Sequence edits to a minibinder against Vibrio GumN

The target was the polysaccharide biosynthesis protein GumN from Vibrio.

Target sequence: MINKLWVNMLALTLSLPAFSEPLVWQVSNGVTEFRITGSIHVGSQALYPLPKEIEHFLPTSKGLIIEADLTESSEVQYPIPRYTSEQVLDKEQKAALEQIARMLNLPLDQVRLSPPWVSALTIQIAQIAQLGYHAELGVDNYLIELAKQHQLPLIPLESVQFQINLLANMPQDGKELLISALEQYAEGEQLLSCLIESWSKGDGPNLGKFADVSELSPQLEKVMMTDRNHAWAEQLEQRAQQQPGKYTVVVGTLHLVGKENLLELMEAKGFRVVQLTQSQQAKCAFD

Starting binder: LEEVYKEQLKFMEDNKFPPEFIEAFKDFYEDIKDNDDDDDDDDDKILKLYYFFAVILASTFLIFF

This is the structural model for those sequences.
Amino acid sequence: MINKLWVNMLALTLSLPAFSEPLVWQVSNGVTEFRITGSIHVGSQALYPLPKEIEHFLPTSKGLIIEADLTESSEVQYPIPRYTSEQVLDKEQKAALEQIARMLNLPLDQVRLSPPWVSALTIQIAQIAQLGYHAELGVDNYLIELAKQHQLPLIPLESVQFQINLLANMPQDGKELLISALEQYAEGEQLLSCLIESWSKGDGPNLGKFADVSELSPQLEKVMMTDRNHAWAEQLEQRAQQQPGKYTVVVGTLHLVGKENLLELMEAKGFRVVQLTQSQQAKCAFD
Amino acid sequence: LEEVYKEQLKFMEDNKFPPEFIEAFKDFYEDIKDNDDDDDDDDDKILKLYYFFAVILASTFLIFF
């Protein structure tokens, strides 16, 4: 006689595979709920769909809160550049710039004669595109398109002018950013792959370490990250009091992890912060 | 002017920037091209086009920050 009880008990002990997904938080004060996720502003089709905690929540929102709305850029004041990239580079760095421009099929005069911050961004974007990641598939663009489909307003936290001033007011027009881009070029694929894995698995601690490998000065990190987090926390607190309801929030992922992150600042303001998604540790590491 | 515009537009198209960014750039070019008052010469228009392109790059790059 076959004992069917043994077969049924064995089947009940089978474990399910681990599940993980990008980070999504609920941030609430009882009358307002912000549902917050971190963006990677470039992506591939493999990132989608996003967690249901964001995709299904967005249509119930009063609006999508984003960093800035580029379609409102017509009144931007244009800082006059003070330096070209070749003016701030030494001989070896100029050779690296020329080699990188050739590898990325970029017009050499464009990268040599642009302000350093422009050349740095041009290099990084072109490298990311060669790796198969594009801005049209970025998480923020995906959510902006979904918000438009549901006729939801876009609520910018910053002006485009503010964002331009961050970059254009860097010392020597962003020399530090350009040198970092040149020095990290050879590691670009590994850095992007680890960022994507860490984001996909919701590995907040590993994402928090990314700032260390960027090699940006503490002053630049303050201007680009910490000060903005404080300003955004003030804006979200004011909105929660003055216009209560449900909002979806998307900001760059690095604003949601590490020291003085936006979530930590909102919790300090009395909001309840709860992670809604399951996380897993990434196999890669930022050293 | 037009040569710089075409080069910058090609970069954004080749790198698959969002259509809204590309359309905003095209609209800006048409505005500065047609708004040919006496005070702006070609070098000033090229500078304006260059910085609008840089605005688009900055908004894409602040992906990590």

Nothing was measured, and all structures and effects on binding are computed predictions.

Round 1 introduced F17K and F53L, and the predicted complex became less stable. Binder Phe17 had rested on target Ile125, while binder Phe53 only grazed target Gln110. The variant could not be placed reliably. A charge beside the isoleucine may have been costly, but neither edit was tested alone.

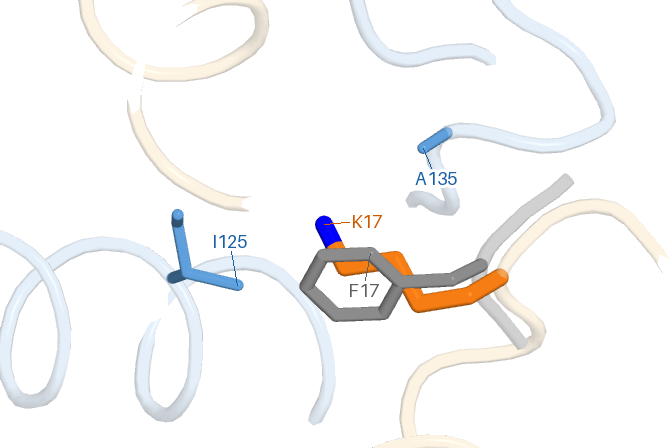
F17K near target Ile125 and Ala135, with the old side chain gray, the new one orange and target residues blue. These views use one predicted model apiece and draw its polar contacts as dashes; the text counts only contacts that most of the models share.

In round 2, L62F was a wash for predicted binding. The backbone of binder Leu62 had hydrogen-bonded to target His41, whereas phenylalanine only brushed target His41 and Leu167. The larger ring found little to hold in this setting.

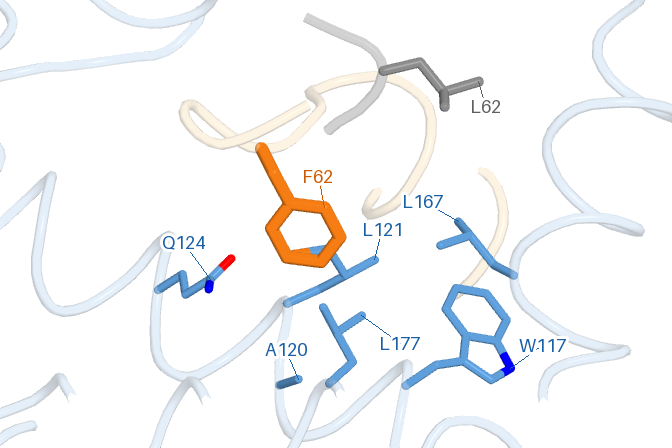
L62F, with the old binder overlaid on the new pose, near target Trp117, Leu121 and Leu167.

In round 3, V55A and F65I were predicted to leave binding about the same. Binder Ala55 still reached target Ile164. Binder Ile65 kept target Met224 but gave up the phenylalanine's packing against target Leu216 and Met225 and its backbone hydrogen bond to target His255. The contacts did not explain why this cost so little. The starting design remained the current lead.

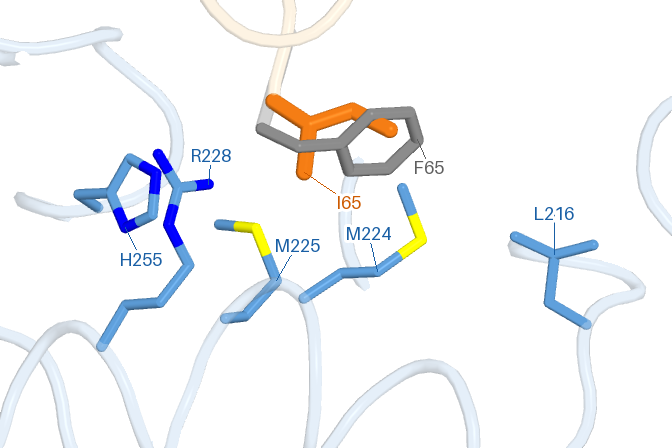
F65I among target Leu216, Met224, Met225 and His255.

Round 4 combined F11Y, Y51E, S59E and F61W, and the modelled complex was more stable. Binder Tyr11 kept target Leu106 and Thr122, left Ile125 and added a hydrogen bond to the Thr122 backbone. Binder Trp61 retained target Leu121, Leu177 and Met224, reached Leu167 and hydrogen-bonded to Gln124. Binder Glu51 held target Tyr78 but lost Pro79 and Pro81, while binder Glu59 stayed against target Leu70. Aromatic side chains that both pack and donate a hydrogen bond may have suited these sites, although no edit was isolated. All four were carried forward.

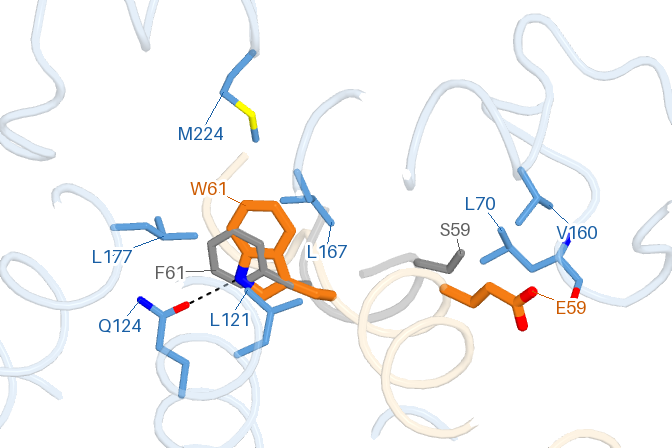
F61W and S59E with target Leu70, Leu121, Gln124 and Leu167.

Round 5 brought P19Y, E51Q, L57N and F65K, a large predicted loss against the current lead. Binder Pro19, Glu51 and Leu57 had contacted target Glu136, Tyr78 and Leu121, respectively, and binder Phe65 had lain against target Leu216, Met224 and Met225. No dependable pose emerged. Asparagine and lysine were plausibly poor partners for the nonpolar surfaces.

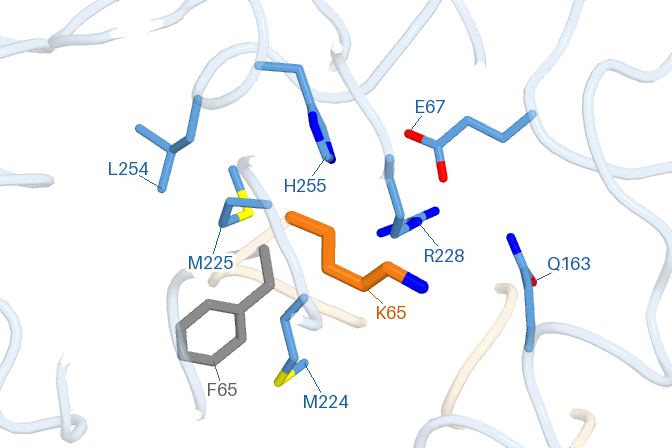
F65K near target Met224, Met225, Arg228 and His255.

In round 6, Y11W, Y50L, A58Q and L62A made predicted binding far worse. Binder Tyr11 and Leu62 had hydrogen-bonded to target Thr122 and His41, respectively, and binder Tyr50 had leaned on target Gln110. Binder Ala58 had lightly touched a hydrophobic patch around target Trp117, which might resist a larger, polar glutamine. Without a reliable pose, the cause stayed uncertain.

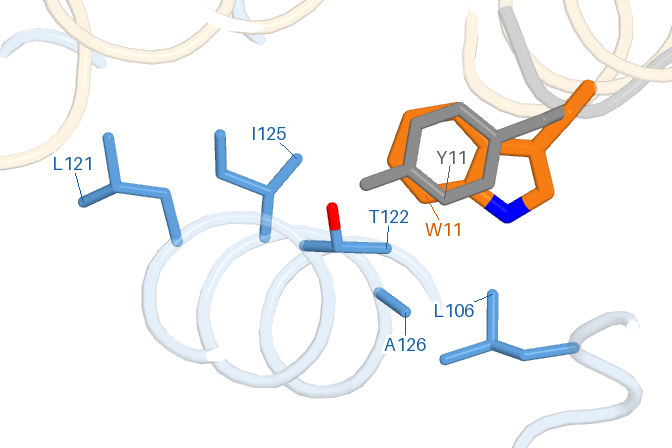
Y11W beside target Leu106, Thr122 and Ile125.

With F64M in round 7, the computed complex was about as stable as before. Methionine kept the contact with target Ile128 and exchanged target Leu195 and Phe210 for His41 and Val42, while binder Leu62 lost its backbone hydrogen bond. The gains and losses may have cancelled, and the edit was not kept.

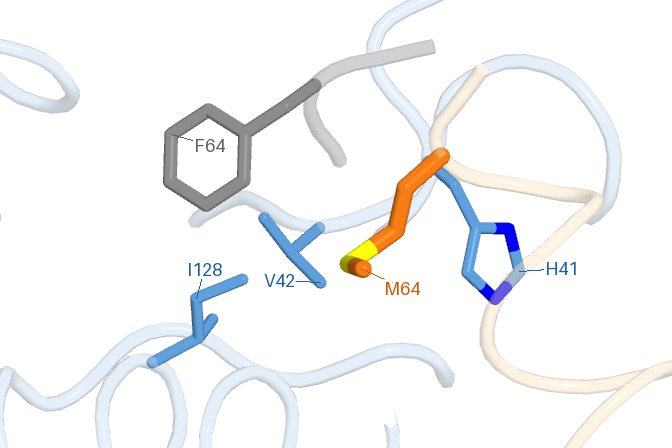
F64M, with the old binder overlaid on the new pose, beside target His41, Val42 and Ile128.

The predicted outcome for A58I in round 8 was a loss. Isoleucine pressed against target Trp117, Ile164 and Leu167, which alanine had only skimmed. However, binder Leu62 lost its hydrogen bond to target His41, and binder Ile63 left target Val42. The branched bulk may have displaced the end of the binder's third helix.

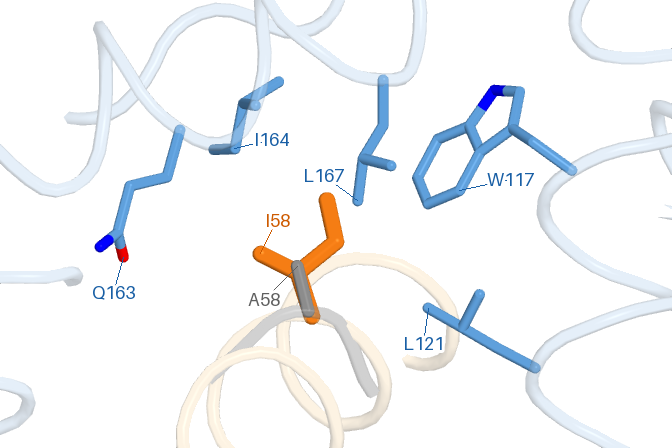
A58I facing target Trp117, Ile164 and Leu167.

In round 9, F21L and E51D made little difference to predicted binding and were set aside. Binder Asp51 still met target Tyr78, whereas binder Leu21 scarcely reached target Leu70, against which phenylalanine had packed. The shorter side chains appeared tolerable, perhaps because each preserved its predecessor's acidic or nonpolar character.

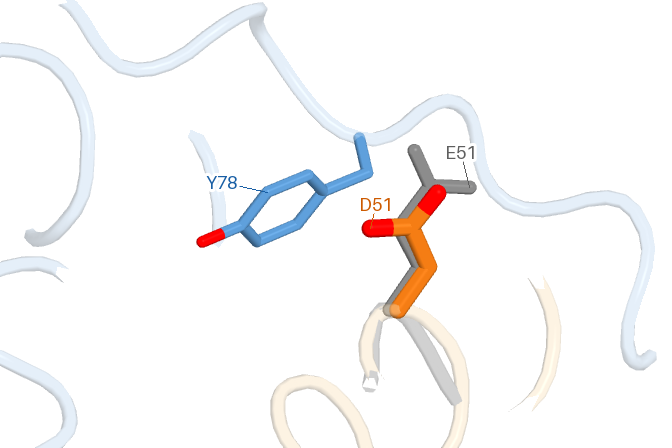
E51D next to target Tyr78.

Round 10 introduced K16M, E51V, L57M and F65N, and the predicted complex was less stable. Binder Lys16 had touched target His134 and shared a backbone hydrogen bond with target Glu136, while binder Glu51 and Leu57 had met target Tyr78 and Leu121. The new contacts could not be assigned. As in round 5, a polar replacement for binder Phe65 may have suited the target's methionines poorly, but other edits accompanied it both times.

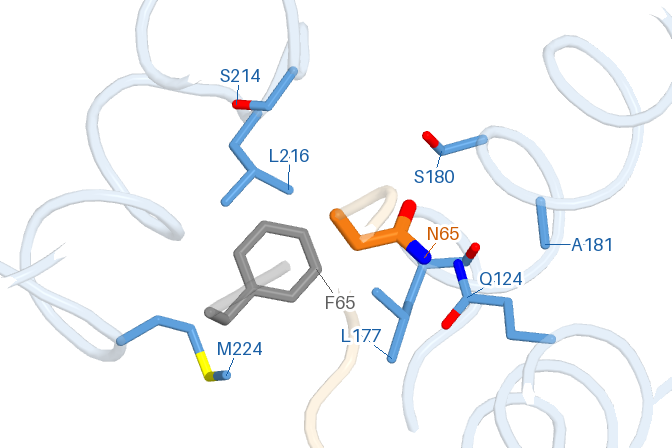
F65N, with the variant overlaid on the earlier pose, near target Leu177, Leu216 and Met224.

Round 11 paired L62F with I63S, for a large predicted gain. Binder residue 62 left target His41 and settled against target Gln163, Leu166, Leu167, Met224 and Arg228. Binder Ser63 gave up the isoleucine's packing against target Val42 and Ile128 and hydrogen-bonded to His41, while binder Phe65 gained target Leu254. Because L62F alone had been neutral in round 2, serine may have engaged the histidine and freed the ring to seat itself, although the round 4 edits could also have contributed. This variant became the current lead.

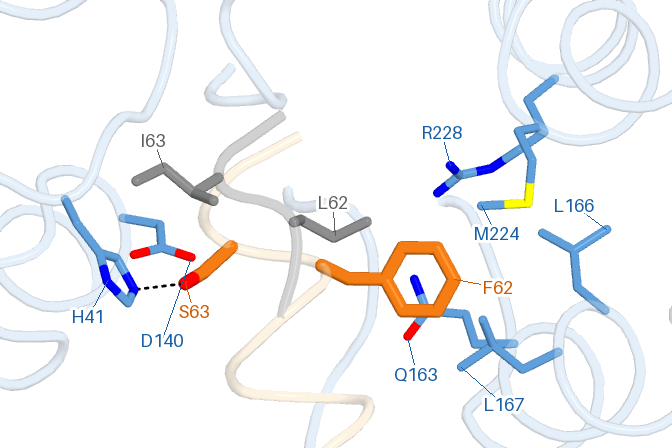
L62F and I63S with target His41, Gln163, Leu167 and Arg228.

In round 12, F17Y and P18I made predicted binding worse. In the binder's loop, Tyr17 stayed on target Ile125, and Ile18 kept target Ala135 while trading target Glu136 for Asn141. Further away, binder Glu7 left target Pro107, and binder Tyr11 lost its packing and hydrogen bond with target Thr122. The altered loop may have shifted the first helix.

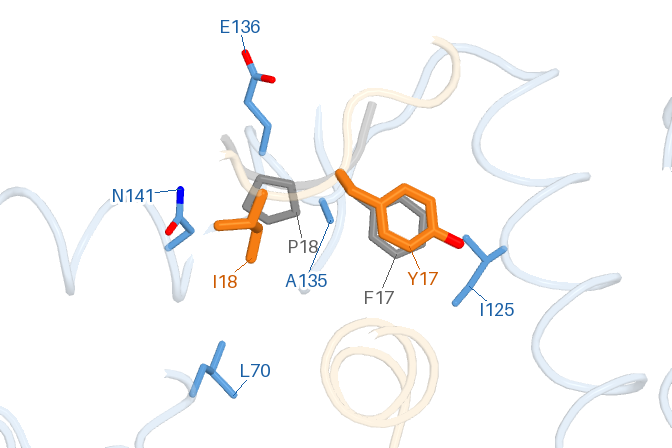
P18I and F17Y near target Ile125, Ala135, Glu136 and Asn141.

With F53R in round 13, the modelled complex was far less stable. Phenylalanine had only grazed target Gln110, and arginine added merely glancing contacts with target Val118 and Thr122. Binder Lys16 lost its backbone hydrogen bond to target Glu136, and binder Trp61 left target Ile125, although binder Ser63 and Phe64 gained contacts. The local contacts did not explain so large an effect; the phenylalanine may have supported the binder's own fold.

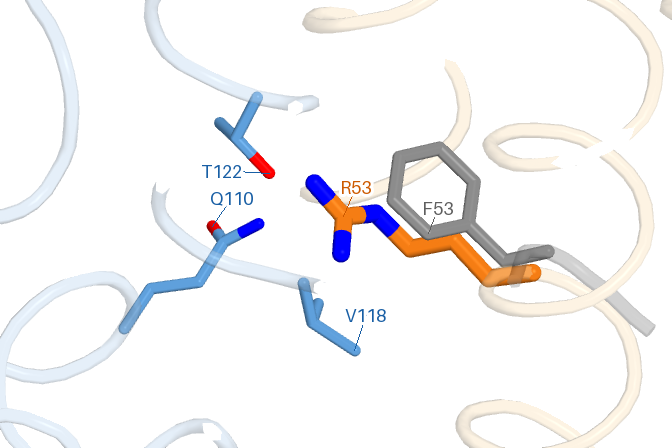
F53R beside target Gln110, Val118 and Thr122.

Round 14 combined F52N, L57Y, E59V and F62W, and the predicted outcome was a heavy loss. Binder Phe52 and Leu57 had made only light contact, whereas binder Glu59 had rested on target Leu70 and Val160. The variant had no trustworthy placement. Tryptophan may have overfilled the site around target Leu167 and Met224, but its effect could not be separated from the others.

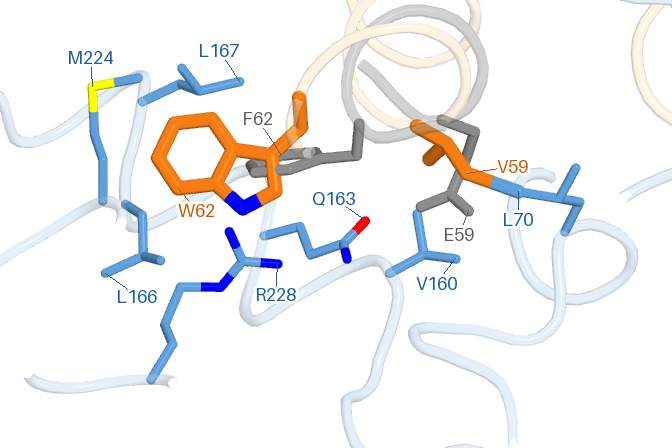
F62W and E59V with target Leu70, Val160, Leu167 and Met224.

In round 15, V55I made predicted binding better and was carried forward. Isoleucine touched target Val76 and Ile164, just as valine had. Its extra carbon may have filled this hydrophobic site more closely. The contacts did not establish that, however, and alanine had been tolerated here alongside F65I in round 3, so size alone was an incomplete explanation.

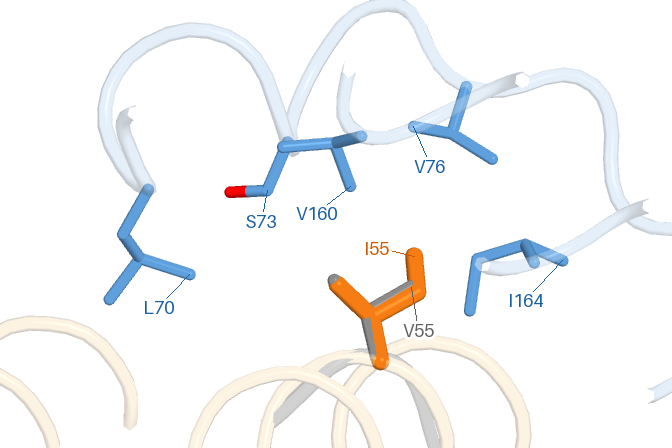
V55I among target Leu70, Val76, Val160 and Ile164.

With T60L in round 16, the computed complex was less stable. Leucine kept the threonine's contact with target Ile125 and added target His41 and Ala135. Other packing was gained nearby, but binder Lys16, Trp61 and Phe64 lost their packing against target Glu136, Ile125 and Leu192, respectively. The larger side chain may have unsettled its neighbours.

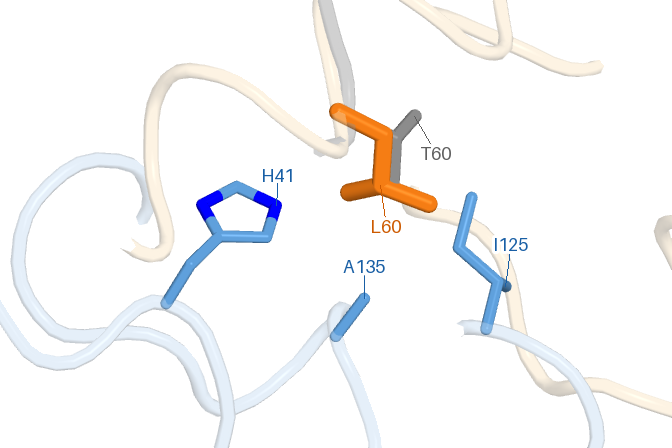
T60L near target His41, Ile125 and Ala135.

The best design was that of round 15, which carried F11Y, Y51E, V55I, S59E, F61W, L62F and I63S and was predicted to bind far better than the start.

Final binder: LEEVYKEQLKYMEDNKFPPEFIEAFKDFYEDIKDNDDDDDDDDDKILKLYEFFAIILAETWFSFF

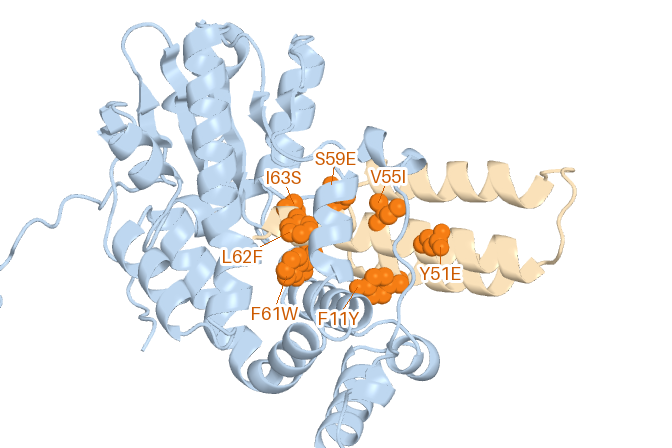
The final complex, with the target pale blue, the binder pale orange and side chains that differ from the start as orange spheres.

The predictions favored an interface carried mainly by the end of the binder's third helix. There, binder Trp61 and Phe62 supplied aromatic packing around target Met224, with the tryptophan also hydrogen-bonding to target Gln124, and a small polar binder Ser63 engaged target His41. Binder Ile55 provided aliphatic packing against target Val76 and Ile164, and on the first helix, binder Tyr11 hydrogen-bonded to target Thr122. Of these, only Ile55 improved predicted binding as a lone edit. Binder position 64 accepted phenylalanine or methionine, and position 51 either acid.

The predictions disfavored bulkier aliphatic residues at binder Ala58 and Thr60, despite the added contacts, and arginine in place of binder Phe53. On the weaker evidence of combined edits, they also favored keeping binder Phe17 and Pro18 and avoiding polar side chains at binder position 65.